Engineer: The target is the transcriptional regulator MntR, from the PVC group, possibly just one domain of it: MGECLFQQLAGGSGSCENERMANPQEKKRLEKTSSKQQPRPFQRTRADHAQETAEDYVEAIADAIAEKGECRGADLARLFGVSHVTITKTVARLASEGLVESEPYRPLRLTTKGEKLASASRRRHEIVEQFLIALGVSPAIAAIDSEGIEHHVSEETLRVFKQYLEGVDNR

The starting design is an 85-residue minibinder: SKHLETMEKLMIFLDAVRSGRSPLPRALKIIAAQGYLDKFRLFVREEEEDQAGKGPDAEPDARLARQRSAVRQLEALIEALRRQQ

Folding the sequences together gives this model.
């Protein structure tokens, strides 16, 4: 039922109440989100899952262009470890979403929308990772844990993380 | 490959959670596990599509089997973490 992310963040009994697992700031925020208001705030939709796929691919395309000057379907197949058939289907979906431009025998290009998505995805990863580090998670573990967390934070939560990090930087 | 890198990260994550060495509170363990689960459900879907259209040089189901195992382990972990209330 609906005690997934917010109620679990609000601290089940015990472990979420200590400084490391639910520091004072996190506890206060979690307590506020444990209110029984409807609907459940953390349920993910099919659209959210499709967006996560697109984010990984546009980020990879942007990286390949920056590093190698171009990105071709074969590069993506190698990078992701999937078949060329899968890449062809994926690129068609990205193009239908307005994220990529694909022409036969030409390198892939990101649209302006695709470039914005790639940048946003990279920033979200960095914000979540740095937030975990600021809370005292080691850099190595923060990289691993943020990989799982990053697509499950709302835009509102991400803004709060970013504001917190800006406050740390201003010290 | 990114899929292999994600599998390596998952193995480290699972080991840390199972051994009690994960620094995350239970709620964040669940969030992180759900994120990995969504990724591996996608990987399984992609690999199943590849297997359905595969030519004669197709690798057998070893990669798909590992990805399906990751999904099962994550589902079980999430269920176990939620029941610790």

How does it sit?

Analyst: Its second helix makes most of the contacts. Binder Tyr36 lies against target Glu147 and Gly148, binder Lys39 pairs with target Asp56 and Glu147, and binder Asp50 hydrogen-bonds to target Ser83 and Thr86. The first helix meets target Ile144 and Glu147, and the N-terminus rests on target Leu79 and Phe80. All structures and binding effects here are computed, with none tested by experiment.

Engineer: Do the binder edits Gln34 to Asn and Gln85 to Ser together favour binding or disfavour it?

Analyst: They strongly disfavour it in the prediction, leaving no reliable pose. Gln34 rests on target His152, which the shorter Asn may struggle to reach, while Gln85 has no lasting contact. Neither edit can be blamed individually, and the starting design remains the baseline.

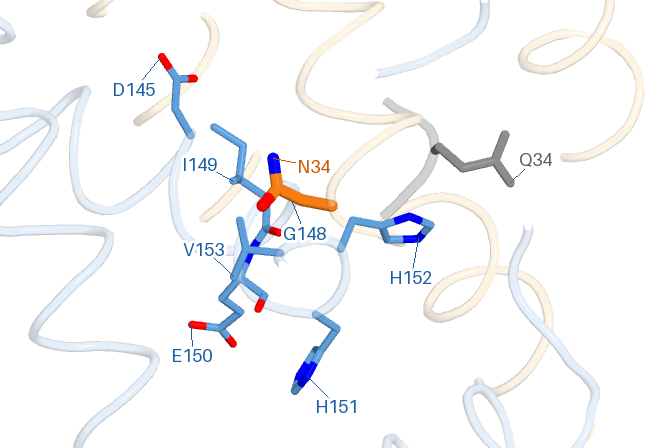
Gln34 to Asn, overlaid on the earlier pose near target His152, with the old side chain gray, the new one orange and target residues blue. These views use one predicted model apiece and draw its polar contacts as dashes; the text follows the consensus of the predictions, so the two can differ.

Engineer: Do Pro25 to Lys and Asp50 to Asn strengthen or weaken the complex?

Analyst: They are predicted to weaken it, so both are dropped. Position 25 stays off the target. Asn50 still hydrogen-bonds to target Ser83 and Thr86, but the pose shifts and it loses Asp's packing on Ser83 and bond to that backbone. A neutral amide may accept hydrogen bonds less well here, though losing the proline could also matter.

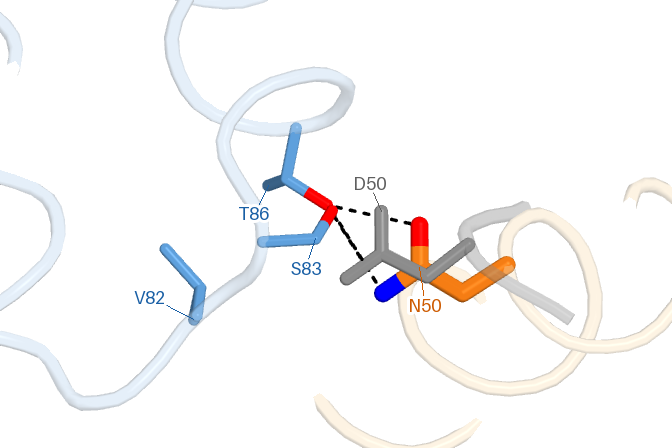
Asp50 to Asn, with target Val82, Ser83 and Thr86.

Engineer: Is the Gln85 to Ala variant a stronger or weaker binder than the baseline?

Analyst: Neither, about on par in the model, and it isn't kept. Neither side chain holds a target contact. The pose shifts and binder Gln34 leaves target His152, so that contact may be dispensable.

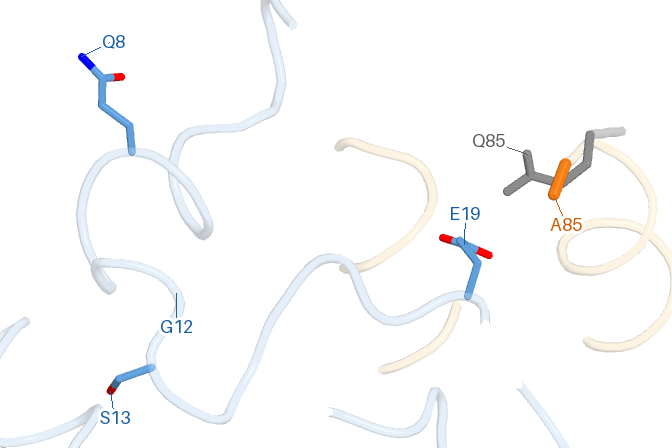
Gln85 to Ala, with target Gln8, Gly12, Ser13 and Glu19.

Engineer: Do Pro25 to Val and Tyr36 to His favour binding?

Analyst: They heavily disfavour predicted binding, and the baseline stands. Besides its packing, Tyr36 hydrogen-bonds to the backbone of target Ile144. The shorter His might miss that bond, but the variant has no dependable pose to inspect, and the proline changes too.

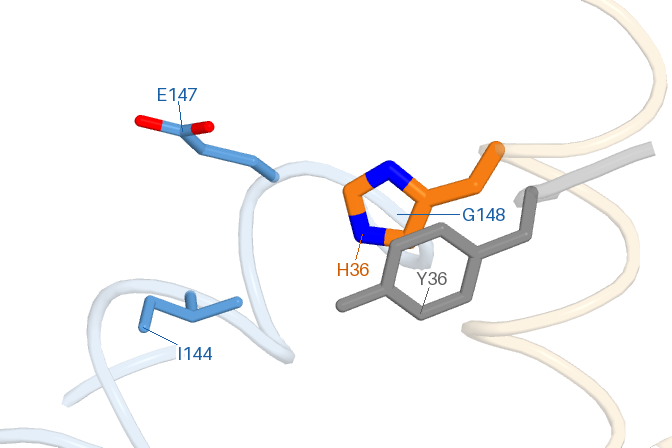
Tyr36 to His, with target Ile144, Glu147 and Gly148.

Engineer: What do Pro23 to Leu, Pro25 to Arg and Ile31 to Val do to the complex?

Analyst: They weaken the modelled complex greatly and are discarded. Pro23 sits on target Val137 and Ile141, and Ile31 on target Leu5, Leu9 and Ile149. No convincing pose remains. Replacing the prolines could loosen their loop, and Val offers less hydrophobic surface.

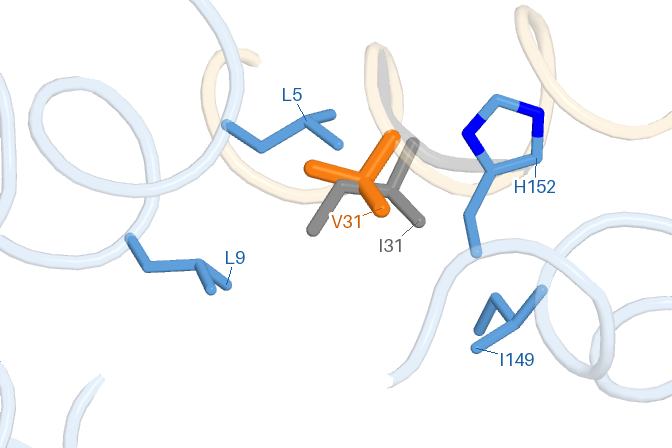
Ile31 to Val, overlaid on the earlier pose with target Leu5, Leu9, Ile149 and His152.

Engineer: Is a variant with Ile31 to Leu, Gly35 to His and Lys39 to Glu stronger or weaker?

Analyst: Far weaker by prediction, with no settled pose, so the baseline holds. Glu39 would put a negative charge where Lys forms salt bridges with target Asp56 and Glu147. Gly35 grazes target Gly148 and His152, where a ring might not fit. Either could contribute, as could reshaping position 31.

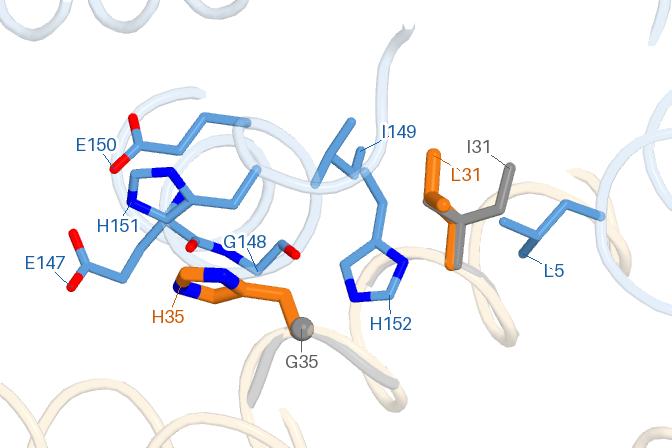
Ile31 to Leu and Gly35 to His, overlaid on the earlier pose near target Gly148, Ile149 and His152.

Engineer: Does Lys2 to Val favour binding or disfavour it?

Analyst: Neither, the prediction suggests, and Lys stays. Despite a shifted pose, Val keeps the packing on target Leu79 and Phe80 and the backbone-to-backbone hydrogen bond with Leu79. These contacts apparently don't need a charge.

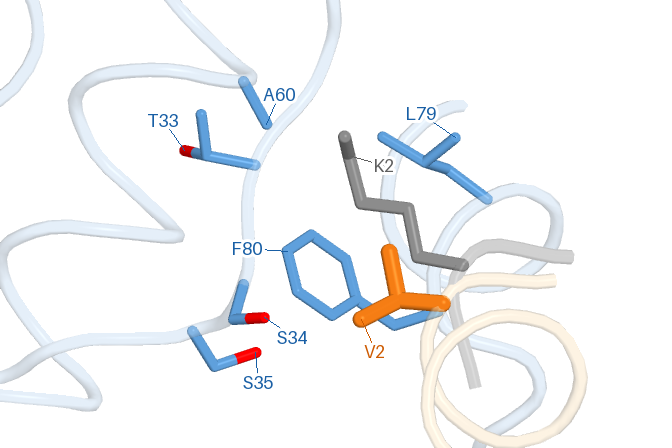
Lys2 to Val, with target Leu79 and Phe80 among the surrounding residues.

Engineer: Do Ala27 to Glu, Tyr36 to Thr and Val44 to Ala strengthen or weaken the complex?

Analyst: They strengthen it in the model, and this becomes the baseline. Thr36 only brushes target Gly148, giving up Tyr's hydrogen bond and packing. Ala27's faint contact with target Leu5 goes, and position 44 has no steady partner either way. The pose shifts: binder Thr6 replaces Lys2 in bonding to the backbone of target Leu79, and binder Glu5 meets target Arg78. The edited residues' own contacts don't explain the gain.

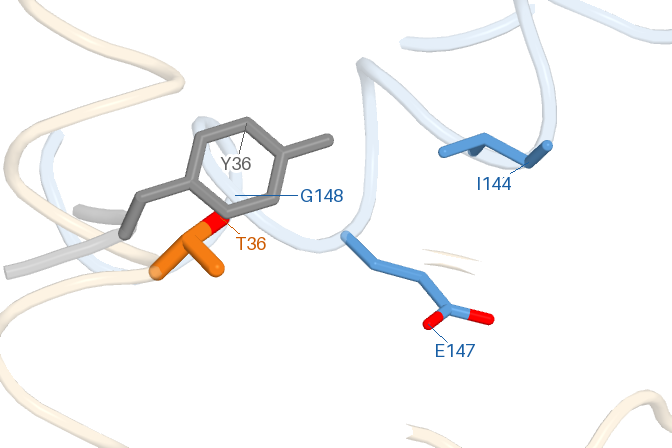
Tyr36 to Thr, with target Ile144, Glu147 and Gly148.

Engineer: How do Phe43 to Val and Arg63 to Gln affect binding?

Analyst: They are expected to disfavour it sharply and aren't kept. In the baseline, Phe43 covers target Phe80 and Val82, and Arg63 lies along target Val82 and Ser83. Shrinking both plausibly strips too much packing from one patch, though no trustworthy pose confirms that.

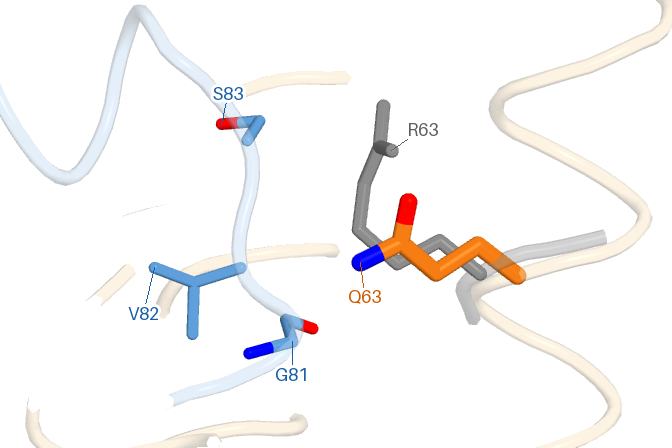
Arg63 to Gln, overlaid on the earlier pose with target Gly81, Val82 and Ser83.

Engineer: Does returning Glu27 to Ala strengthen or weaken the complex?

Analyst: It weakens the predicted complex severely, leaving no credible pose, so Glu stays. This isolates Glu27 as important in this baseline, yet it has no steady target contact. It may support the binder's own helix or disfavour a competing pose, but the contacts can't say.

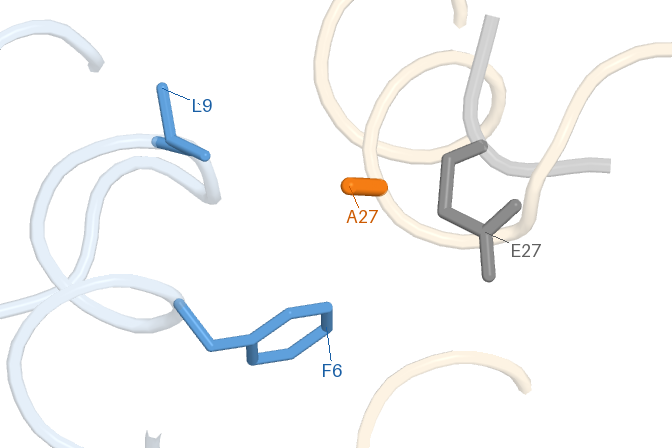
Glu27 to Ala, with target Phe6 and Leu9.

Engineer: With Glu5 to Thr and Pro60 to Ala, is the variant stronger or weaker?

Analyst: Stronger, as predicted, and both edits carry forward. Binder position 5 trades contact with target Arg78 for packing on Leu79, which may suit threonine's methyl group. Position 60 stays off the target, but Ala generally suits a helix better than Pro. Their shares can't be separated.

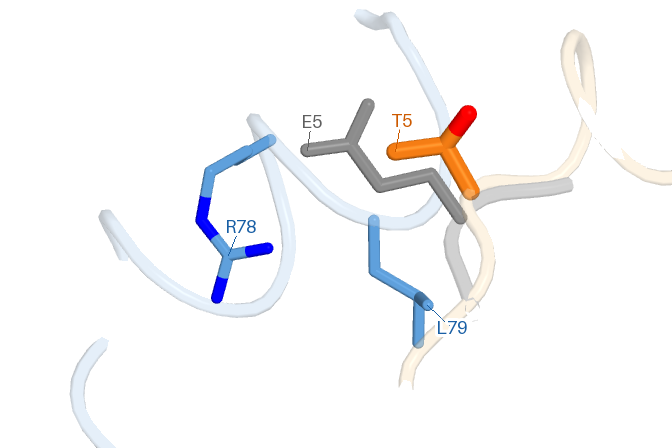
Glu5 to Thr, with target Arg78 and Leu79.

Engineer: Do Lys9 to Tyr, Glu46 to Arg and Gln67 to Met favour binding?

Analyst: They strongly disfavour computed binding and are dropped, with no pose holding up. Tyr can't reproduce Lys9's salt bridge to target Glu147, nor can Met's side chain donate Gln67's hydrogen bond to the backbone of target Gly81. The charge beside target Thr86 also reverses at position 46, so several causes are possible.

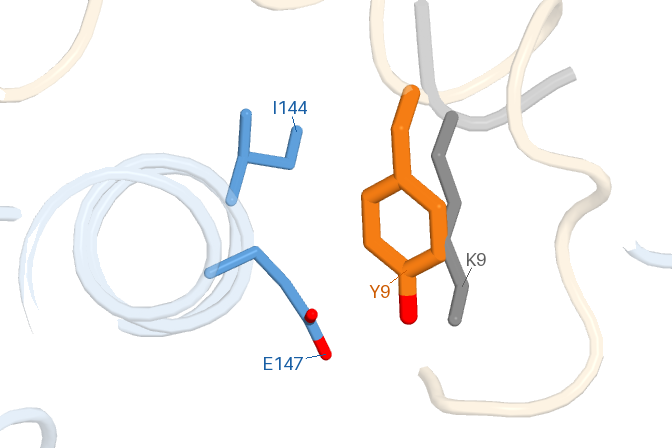
Lys9 to Tyr, with target Ile144 and Glu147.

Engineer: Does returning Thr36 to Tyr strengthen or weaken the complex?

Analyst: It strengthens the modelled complex, giving a new baseline. Where Thr just grazes target Gly148, Tyr packs on Glu147 and Gly148 and bonds to the Ile144 backbone again. Glycine's lack of a side chain probably leaves room for the ring. Binder Ala32 and Asp38 also gain contacts, while His3, Thr6 and Phe13 lose some. The earlier gain may have come despite Thr36.

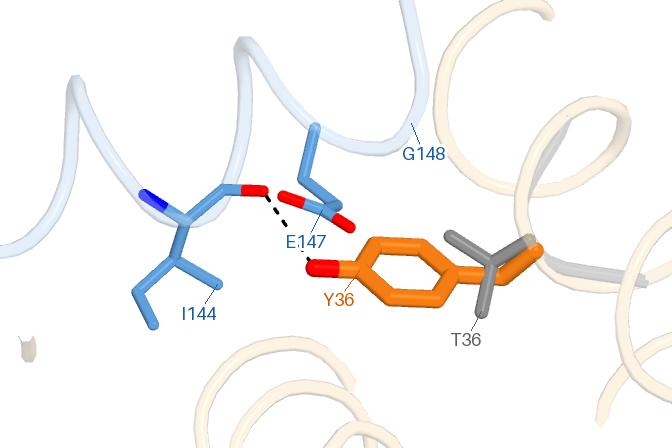
Thr36 to Tyr, with target Ile144, Glu147 and Gly148.

Engineer: Is the variant with Lys9 to His, Leu24 to Asp and Asp50 to Glu stronger or weaker?

Analyst: Much weaker in the prediction, so it is set aside. The pose shifts, and His9 loses target Ile144 and Glu147. Asp24 loses Leu's contact with target Asp145, perhaps through repulsion. Glu50 still bonds to target Ser83 and Thr86, but lacks Asp's bond to the Thr86 backbone and salt bridge to target Lys89.

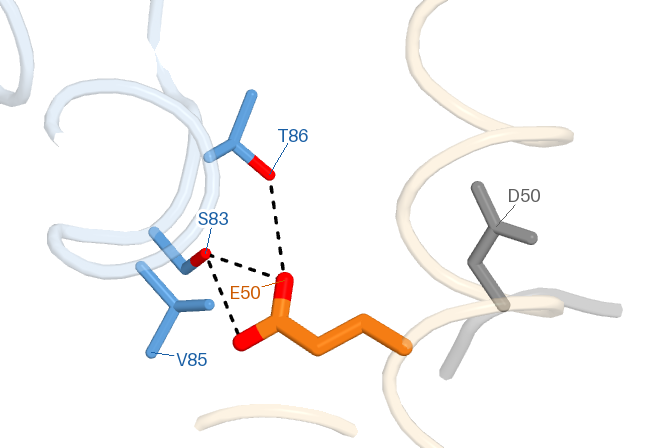
Asp50 to Glu, with the old binder overlaid on the new pose by target Ser83, Val85 and Thr86.

Engineer: Do Ile31 to Leu, Glu46 to Arg and Arg63 to Lys favour binding or disfavour it?

Analyst: They disfavour predicted binding by a wide margin, and the baseline stands. Leu31 still meets target Ile149 and His152, and Arg46 still meets target Thr86. Lys63 keeps target Val82 but loses Gly81 and Ser83, perhaps for want of arginine's broad, flat tip. That alone may not explain so large a drop.

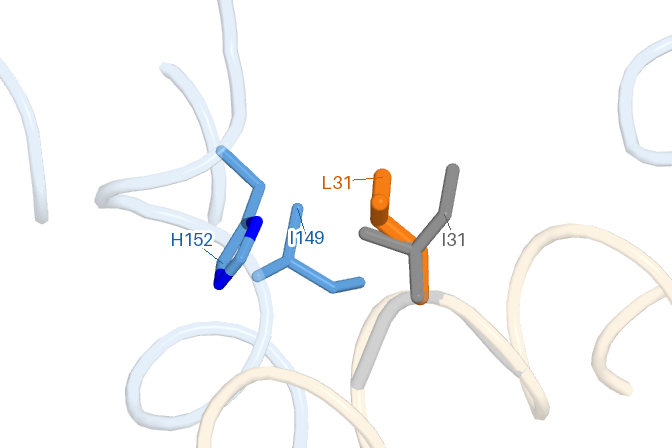
Ile31 to Leu, with the old binder overlaid on the new pose by target Ile149 and His152.

Engineer: Do Glu46 to Leu and Arg63 to Leu strengthen or weaken the complex?

Analyst: They weaken it in the model and aren't adopted. Leu46 keeps target Thr86, and Leu63 keeps target Val82 and Ser83 but loses Gly81. New contacts from binder Thr6 to target Phe80 and binder Glu47 to target Ser83 don't compensate. Hydrophobic replacements may suit this partly polar patch poorly.

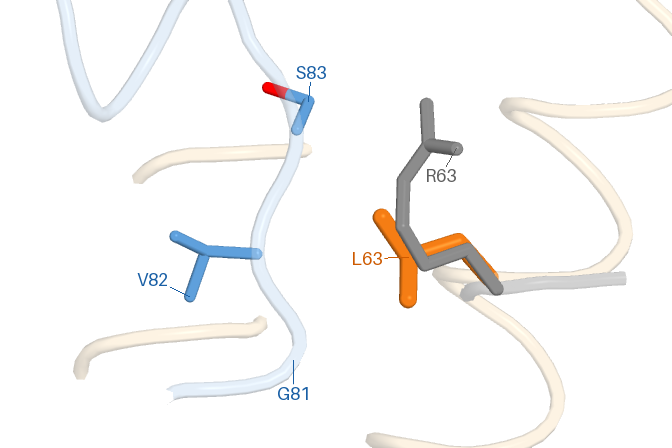
Arg63 to Leu, with target Gly81, Val82 and Ser83.

Engineer: Is the Pro23 to Lys variant stronger or weaker?

Analyst: Neither, about level in the prediction, so Pro stays. Its packing on target Val137 fades to a light touch on Gly136 and Val137, while binder Leu24 gains target Leu132, possibly offsetting the loss.

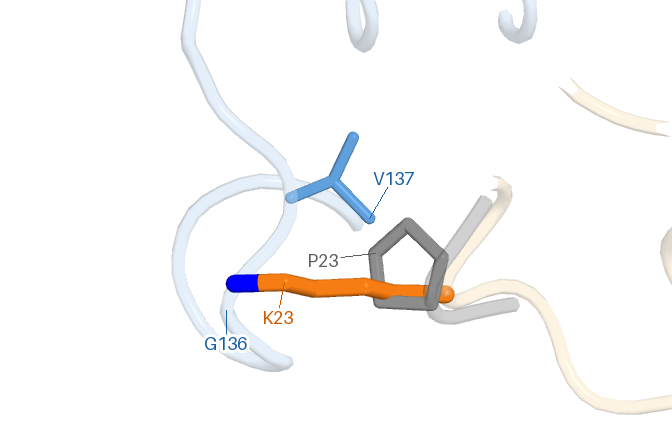
Pro23 to Lys, with target Gly136 and Val137.

Engineer: Which design is best overall?

Analyst: The one carrying Glu5 to Thr, Ala27 to Glu, Val44 to Ala and Pro60 to Ala, with Tyr36 restored. It is predicted to bind far better than the start, with a confidently modelled interface: SKHLTTMEKLMIFLDAVRSGRSPLPRELKIIAAQGYLDKFRLFAREEEEDQAGKGPDAEADARLARQRSAVRQLEALIEALRRQQ

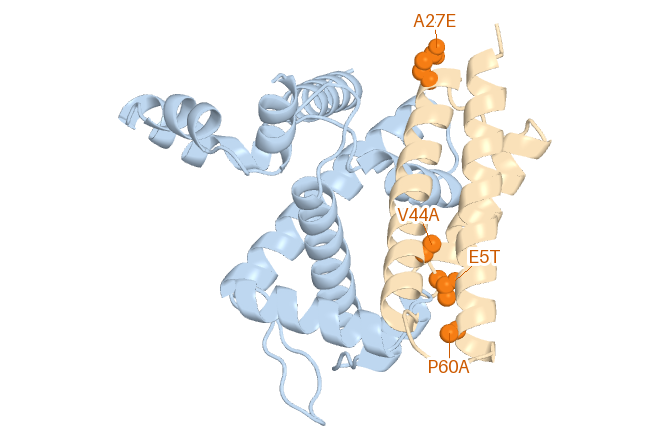
The final complex, with the target pale blue, the binder pale orange and side chains that differ from the start as orange spheres.

Engineer: What does this target want from a binder?

Analyst: The predictions favour Tyr at binder position 36, lying over target Gly148 and bonding to the Ile144 backbone. They also favour Glu27 over Ala, at least alongside Thr36, for reasons the contacts don't reveal.

The other preferences are less certain because they come from combined edits. The target's acidic Asp56 and Glu147 appear to suit Lys39, with Lys9 also pairing with Glu147. Its Ser83, Thr86 and Lys89 suit a short, acidic Asp50. Binder Ile31 and Phe43 supply hydrophobic packing, while Glu46, Arg63 and Gln67 line the target's stretch from Gly81 to Thr86. Binder positions 2, 23 and 85 each tolerate the lone substitution tried.

The modelled outcomes argue against putting acids opposite the target's acids, lengthening or neutralising binder Asp50, reversing the charge of Glu46, and shrinking Phe43 or Arg63.